The target was an Actinomycetes dehydrogenase, with this sequence: MSADAFGGRAGGCLVVGGSGAIGRAVAIRLAELGAAVTVTYAGNAAAAEETAALVRESGVDSTAVRLDLGDPGQVRSVVAEAVSRHGGLHTVVLAASPTNFQAWASRLPPEQYAEQLRIDAGGTFAVISAALPALREARGSVVVVSTVANRRFVLRDVLSSGPKAANEAVVKAVAAEEGRYGVRANAVGVGILDEGMTQVLVDRGDILPEHLEVALGRIPLASFGKARDIAAAVGFLVSDEARYVTGQWIDVDGGYSL

The starting binder was a nanobody (VHH): QVQLVESGGGVVQPGRSLRLSCAASGFTFRIDWIGWYRQAPGKQRELVASILIGIGYINYADSVKGRFTISRDNSKNTMYLQMNSLKPEDTAVYYCATEGSVFGEPYEYWGQGTQVTVSS

In silico complex, binder last:
Amino acid sequence: MSADAFGGRAGGCLVVGGSGAIGRAVAIRLAELGAAVTVTYAGNAAAAEETAALVRESGVDSTAVRLDLGDPGQVRSVVAEAVSRHGGLHTVVLAASPTNFQAWASRLPPEQYAEQLRIDAGGTFAVISAALPALREARGSVVVVSTVANRRFVLRDVLSSGPKAANEAVVKAVAAEEGRYGVRANAVGVGILDEGMTQVLVDRGDILPEHLEVALGRIPLASFGKARDIAAAVGFLVSDEARYVTGQWIDVDGGYSL
Amino acid sequence: QVQLVESGGGVVQPGRSLRLSCAASGFTFRIDWIGWYRQAPGKQRELVASILIGIGYINYADSVKGRFTISRDNSKNTMYLQMNSLKPEDTAVYYCATEGSVFGEPYEYWGQGTQVTVSS
């Protein structure tokens, strides 16, 4: 592990979606690398405050802040407060997982898809846009957590994969246009994760062994990933070891998308 | 094991009401859609009413709008179909169905069906 992951950059990190499993693991990883972290949440303040407490166990500052990605004024305020609190902002990670709702495209009301685009894609762009001045100052980076469904489609996933595909285009734009200011932007494609409940659910009969066998059979590494596997890739991408990596999509999926 | 068990069917006179129930057990994980279908003798199975879980979007077949109401009770893991102003053409076997995903794979579950007969 690098002893100086951020090259002495002033400021801290913003993790959007710190109440979820991936956002928590990312926030903890950034704290282990020595950075102060603001985490955000939409509706689960208790989970986000637990994340902030875990980050502080690494000896760095942290706070949890409510953020409605559908409110551009609030996005600007939350970003500005993170910059002020940390004396700058060198890392932004978009790890919000705003829906686990799945539906066939043919059953999905168009207004639901439009609303998801407004919040998840529009909100992601609003965060990045608000953060760019501070990122230029720090010569920092952005990581967007995306989905392998945009590499190997997952049935009934368009409400999630659609907005995330839009965010991938924003990553390319930021990488290409902001590179001259020293700003990098990358994406992480997330495969199938297991946070420790799978065997419990199998033992209870809620998930059949056949369901597990089918899912694992799609993964060349033959195991589900963990949120910490995503966090490890993010930690690399935001560090100075990735100083020549920009505009890239890295799948952390055990080979699922092949 | 996921099971869907329908109940509440029977024989009724035109204009009367029935309430069908569908009790789900063994699966609470990633159910995204629930619905009632019916199949009359010699006819194709048709969707009668459905709920997209998560957003609460309810859809009804035109033939039952204003007469039938789909609902669910999350505390009992039970779905209902309230059928008012029943007509002879509502005579069918009624099935409940659910859809969900496990590890990104779609799975569909069906009940065994319950007979509804509307006759004089």

Residues are numbered sequentially along each chain, without an antibody numbering scheme. The site combined a stretch of the target from F101 to Q112, a loop carrying V154, L155 and R156, and a largely hydrophobic region around I192, I207, H211, L212 and F224. Target R107, R156 and R218 supplied positive charge. All structures and binding outcomes here were estimated by computation, and none was measured. Each mutant was built on the parent sequence, meaning the best design up to that point.

The first mutant was G54Y+V102N+Y107T. Binder G54, in CDR2, grazed target F101, while V102 and Y107, in CDR3, both rested against target H211. In this variant, predicted recognition of the target was far poorer. No reliable bound arrangement emerged. Smaller or more polar neighbours may have served H211 badly, or tyrosine may have been too bulky at position 54.

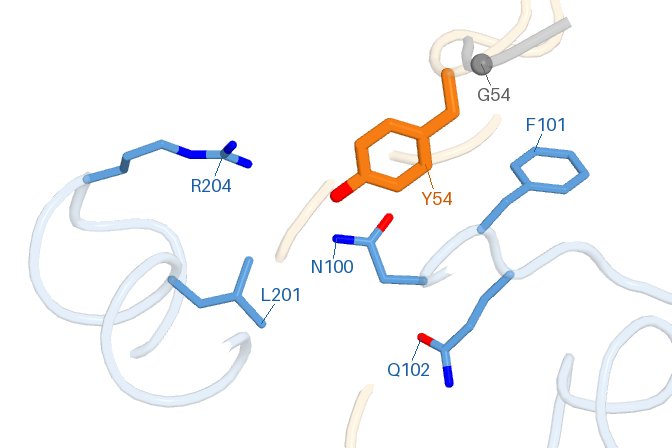
G54Y near target N100, F101 and Q102, with the old side chain in gray, the new one in orange and target residues in blue. The close-ups each come from a single predicted structure, whose polar contacts are dashed; the text follows the consensus of the predictions, so the two can differ.

L52V+I55V shortened two CDR2 side chains. Binder L52 had leaned on target F101, and I55 on target P109 and Q112. Predicted affinity decreased sharply relative to the parent sequence, and the binder could not be placed with confidence. Both mutations kept hydrophobic character, which suggests that reach or shape mattered at one or both positions.

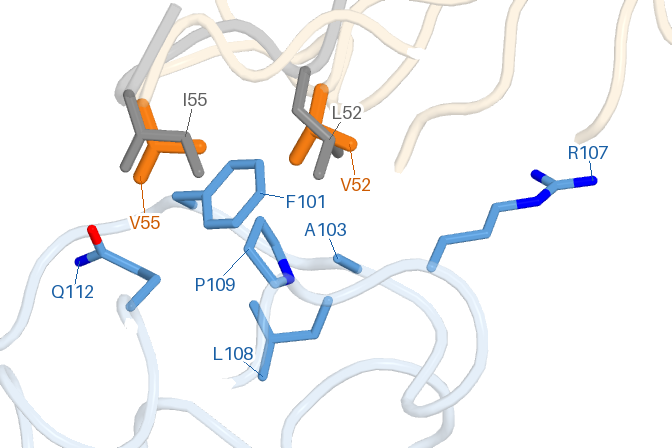
L52V+I55V beside target F101, P109 and Q112.

Consider S101G+F103Y+E105G, all in CDR3. Binder S101 had hydrogen bonded to target Q102 and R156, F103 had nestled among target I207, L212, A215 and F224, and E105 had touched target V214 and formed a salt bridge with R218. Expected affinity was greatly lowered, with no dependable model of the complex. Losing polar partners, putting a hydroxyl into a greasy pocket and loosening the loop with two glycines could each have contributed.

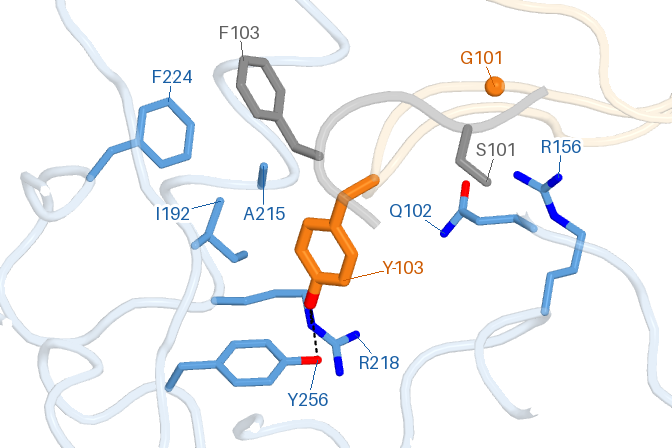
S101G+F103Y with target Q102, R156, A215 and F224.

In G100M+V102I, both CDR3 residues grew. The backbone of binder G100 had hydrogen bonded to target R156, and V102 had touched target H211. Predicted recognition was better, and this mutant became the parent sequence. Both interactions survived, and binder F103 now also reached target I192. The larger residues may have steadied the loop, though neither could be credited alone.

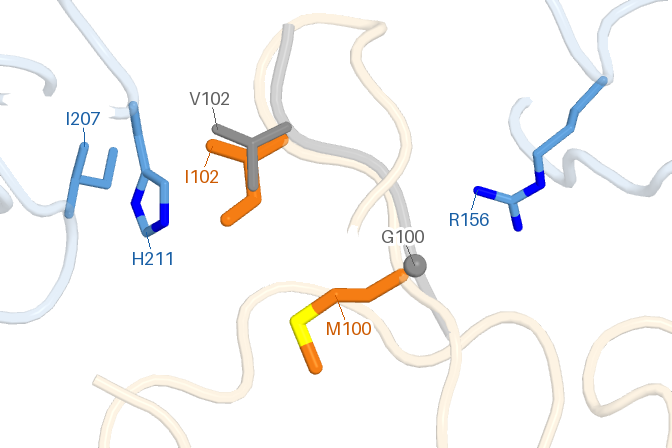
G100M+V102I near target R156, I207 and H211.

Next came R30S+G54T. Binder R30, in CDR1, had lain against target N100 and hydrogen bonded to its backbone, while G54 had skimmed target F101. Computed affinity roughly matched that of the parent sequence, which was kept. S30 made no lasting contact, but T54 settled against F101 and binder T28 met target D206. Either the gains offset the loss, or the arginine had contributed little.

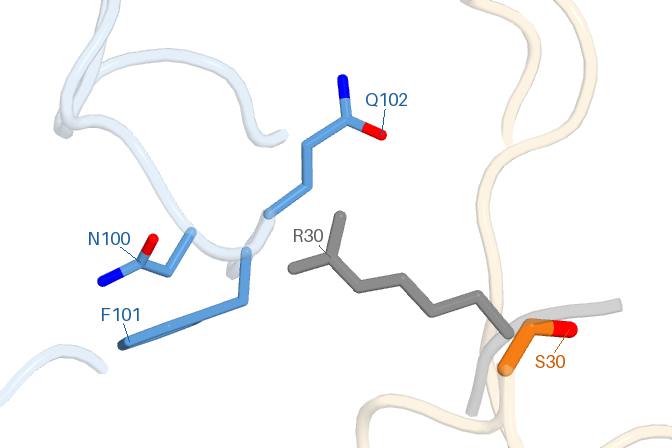
R30S beside target N100, F101 and Q102.

R30G+S101Y replaced that same arginine, along with the serine bonded to target Q102 and R156. Relative to the parent sequence, predicted affinity was much lower, and no convincing complex formed in the model. A tyrosine ring may have been too large for the serine's polar niche, although glycine could also have loosened CDR1.

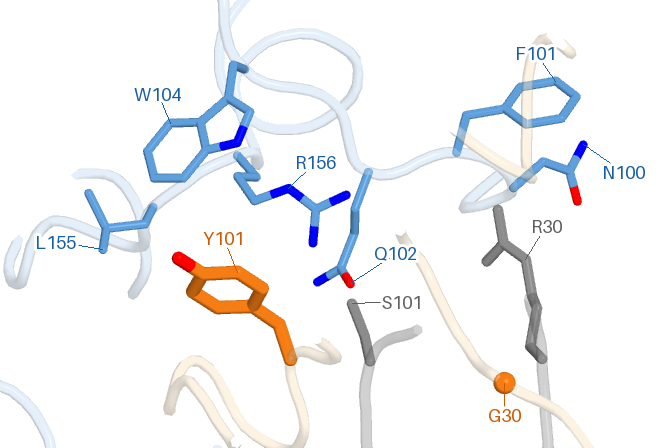
R30G+S101Y with target N100, Q102 and R156.

R30K+E99Y paired a conservative swap beside target N100 with a change to binder E99, which had hydrogen bonded to target W104 and formed a salt bridge with target R107. Modelled recognition was far poorer, and the binder's placement was uncertain. Lysine kept the charge at position 30, so the lost glutamate was the likelier cause, though it was not changed alone.

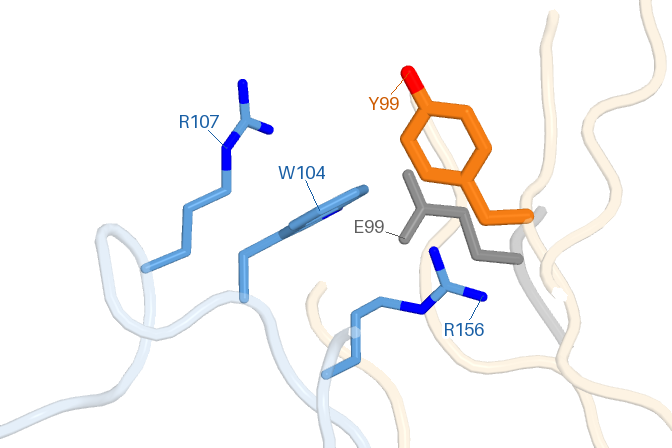
E99Y near target W104, R107 and R156.

In L52E+S101T, the old leucine had only brushed target F101, A103 and R107 through P109 in the current parent sequence, and the serine had bonded to target Q102 and R156. Predicted affinity decreased. T101 kept both hydrogen bonds, while E52 lay against R107 without forming a salt bridge. Elsewhere, binder F29 met target D206 and E99 paired with R156, but R30 lost its bond to target N100 and D32 its packing against Q102. A charge in mostly nonpolar surroundings was a plausible cost.

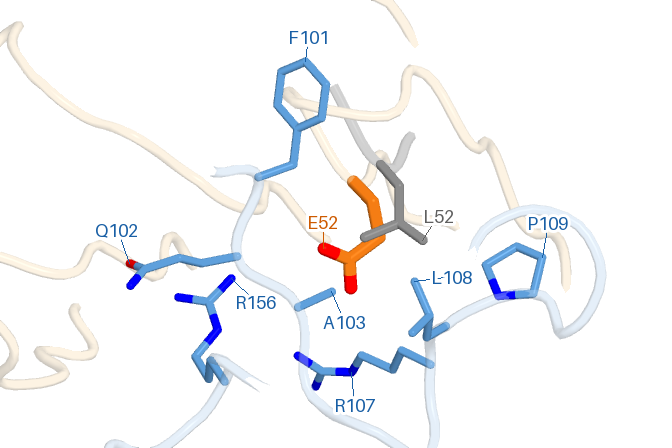
L52E among target F101, A103, R107 and P109.

Consider D32E+S101T+G104W. Binder D32 had touched target Q102 and formed a salt bridge with R156, S101 had bonded to the same pair, and G104 had scarcely reached target V154. Expected affinity was raised, and all three mutations entered the parent sequence. E32 kept the salt bridge, and T101 kept the bond to R156 while resting against Q102. The new binder W104 spread across target V148, V154, G191, I192 and Y256. Filling that hydrophobic surface seemed the likeliest benefit, though the mutations were not separated.

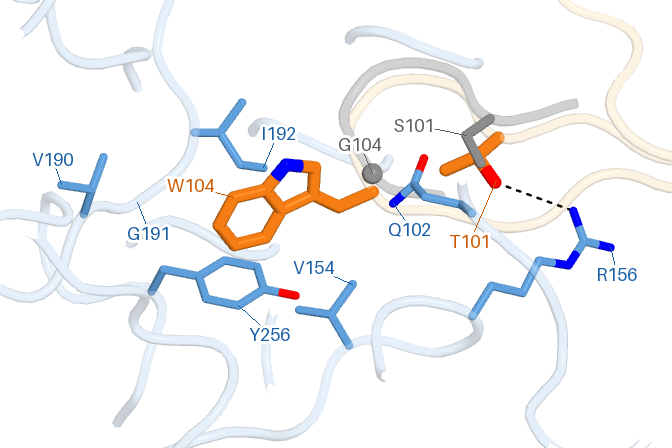
S101T+G104W with target Q102, V154, R156, I192 and Y256.

I34M+I53T altered a CDR1 and a CDR2 residue, neither in regular contact with the target. Predicted recognition was essentially intact, and the parent sequence stayed as it was. The new residues also remained off the interface, which probably explains the tolerance. A hydrogen bond appeared between binder Y109 and target H211 without evident benefit.

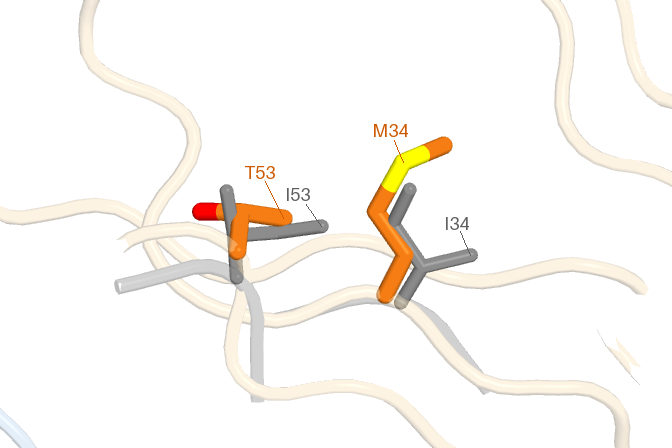
I34M+I53T on the binder, with no target residue close enough to draw.

F103G+W104F changed two neighbouring binder aromatics. F103 had occupied the pocket of target I207, L212, A215 and F224, and W104 had covered the patch around target V154 and Y256. Computed affinity decreased steeply. F104 touched the same target residues as the tryptophan, whereas G103 only grazed I192 and A215. The emptied pocket was probably the main cost, and new hydrogen bonds from binder Y37 to target R107 and binder Y109 to target H211 did not compensate.

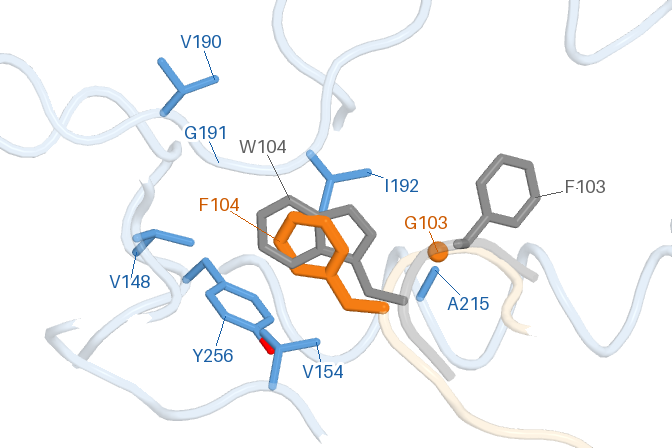
F103G+W104F among target V148, V154, I192, A215 and Y256.

Take E32L+W33D, in CDR1, where binder E32 had paired with target R156 and W33 had lain against target R107. Relative to the parent sequence, predicted affinity was lowered. Neither replacement held a stable contact, and binder L52 left target A103, although Y37 gained a bond to R107. Two useful interactions seemed to have gone at once, and simply offering an acid in place of an arginine's packing partner produced no salt bridge.

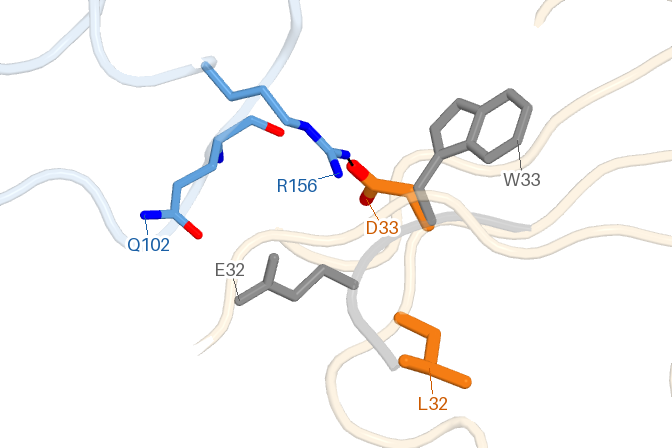
E32L+W33D near target Q102 and R156, with the old binder laid onto the new pose.

In F27L+I102V+Y107P, binder F27 had touched target D206 and I207, I102 had touched I207 and H211, and Y107 had touched H211. Modelled recognition was far poorer, leaving no trustworthy structure to inspect. Valine had been workable at position 102 in the starting design, so suspicion fell more on the lost aromatic rings or on proline's constraint on the backbone.

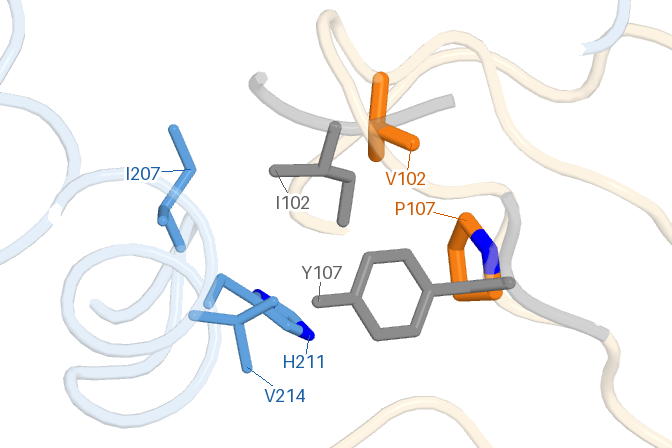
I102V+Y107P near target I207, H211 and V214, with the mutant laid onto the earlier design's pose.

F29S+G54P changed two binder residues with only glancing contacts, F29 to target D206 and G54 to target F101. Predicted affinity increased, and this mutant became the parent sequence. S29 had no persistent partner, while P54 sat against F101. Binder F103 gained contact with target H211, and L52 lost it with target A103. Proline may have added packing and stiffened CDR2, but a contribution from serine could not be excluded.

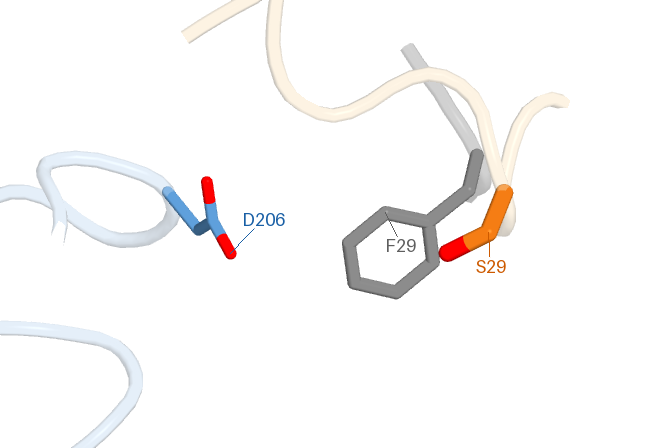
F29S beside target D206.

The best design overall carried F29S+D32E+G54P+G100M+S101T+V102I+G104W. It was predicted to bind far better than the starting nanobody, although confidence in its modelled interface was only moderate.

Its sequence was: QVQLVESGGGVVQPGRSLRLSCAASGFTSRIEWIGWYRQAPGKQRELVASILIPIGYINYADSVKGRFTISRDNSKNTMYLQMNSLKPEDTAVYYCATEMTIFWEPYEYWGQGTQVTVSS

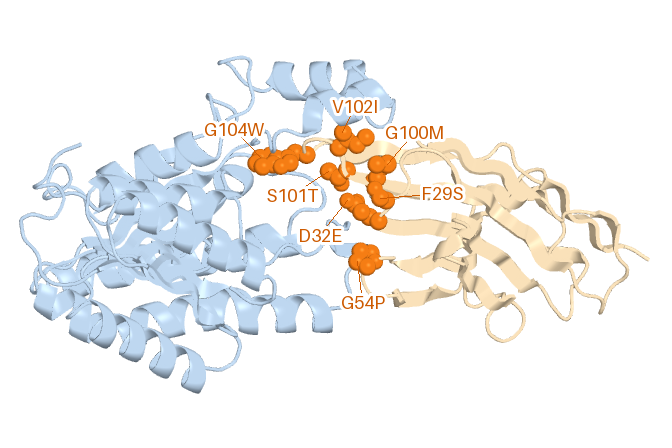
The whole final complex, with the target in pale blue, the binder in pale orange and side chains that differ from the start as orange spheres.

The predictions favored a binder anchored by hydrophobic CDR3 residues. That meant phenylalanine at 103 for the pocket of target I207, L212, A215 and F224, a large aromatic at 104 for the patch around target V154, I192 and Y256, and isoleucine at 102 and tyrosine at 107 against target H211. Around that core, they favored acids at binder positions 32, 99 and 105, facing target R156, R107 and R218 respectively. A small hydroxyl-bearing residue suited position 101, and methionine at 100 preserved the backbone bond to R156. Binder F27 and W33 supplied aromatic packing, while L52, P54 and I55 covered the surface around target F101 and P109.

Binder positions 29, 30, 34 and 53 appeared more open to change. Because mutations always came in groups, the warnings are inferences too: the predictions disfavored designs that emptied the F103 pocket, removed the acids, trimmed the residues around target H211, shortened or charged the CDR2 hydrophobes, or put a bulky ring at binder position 101.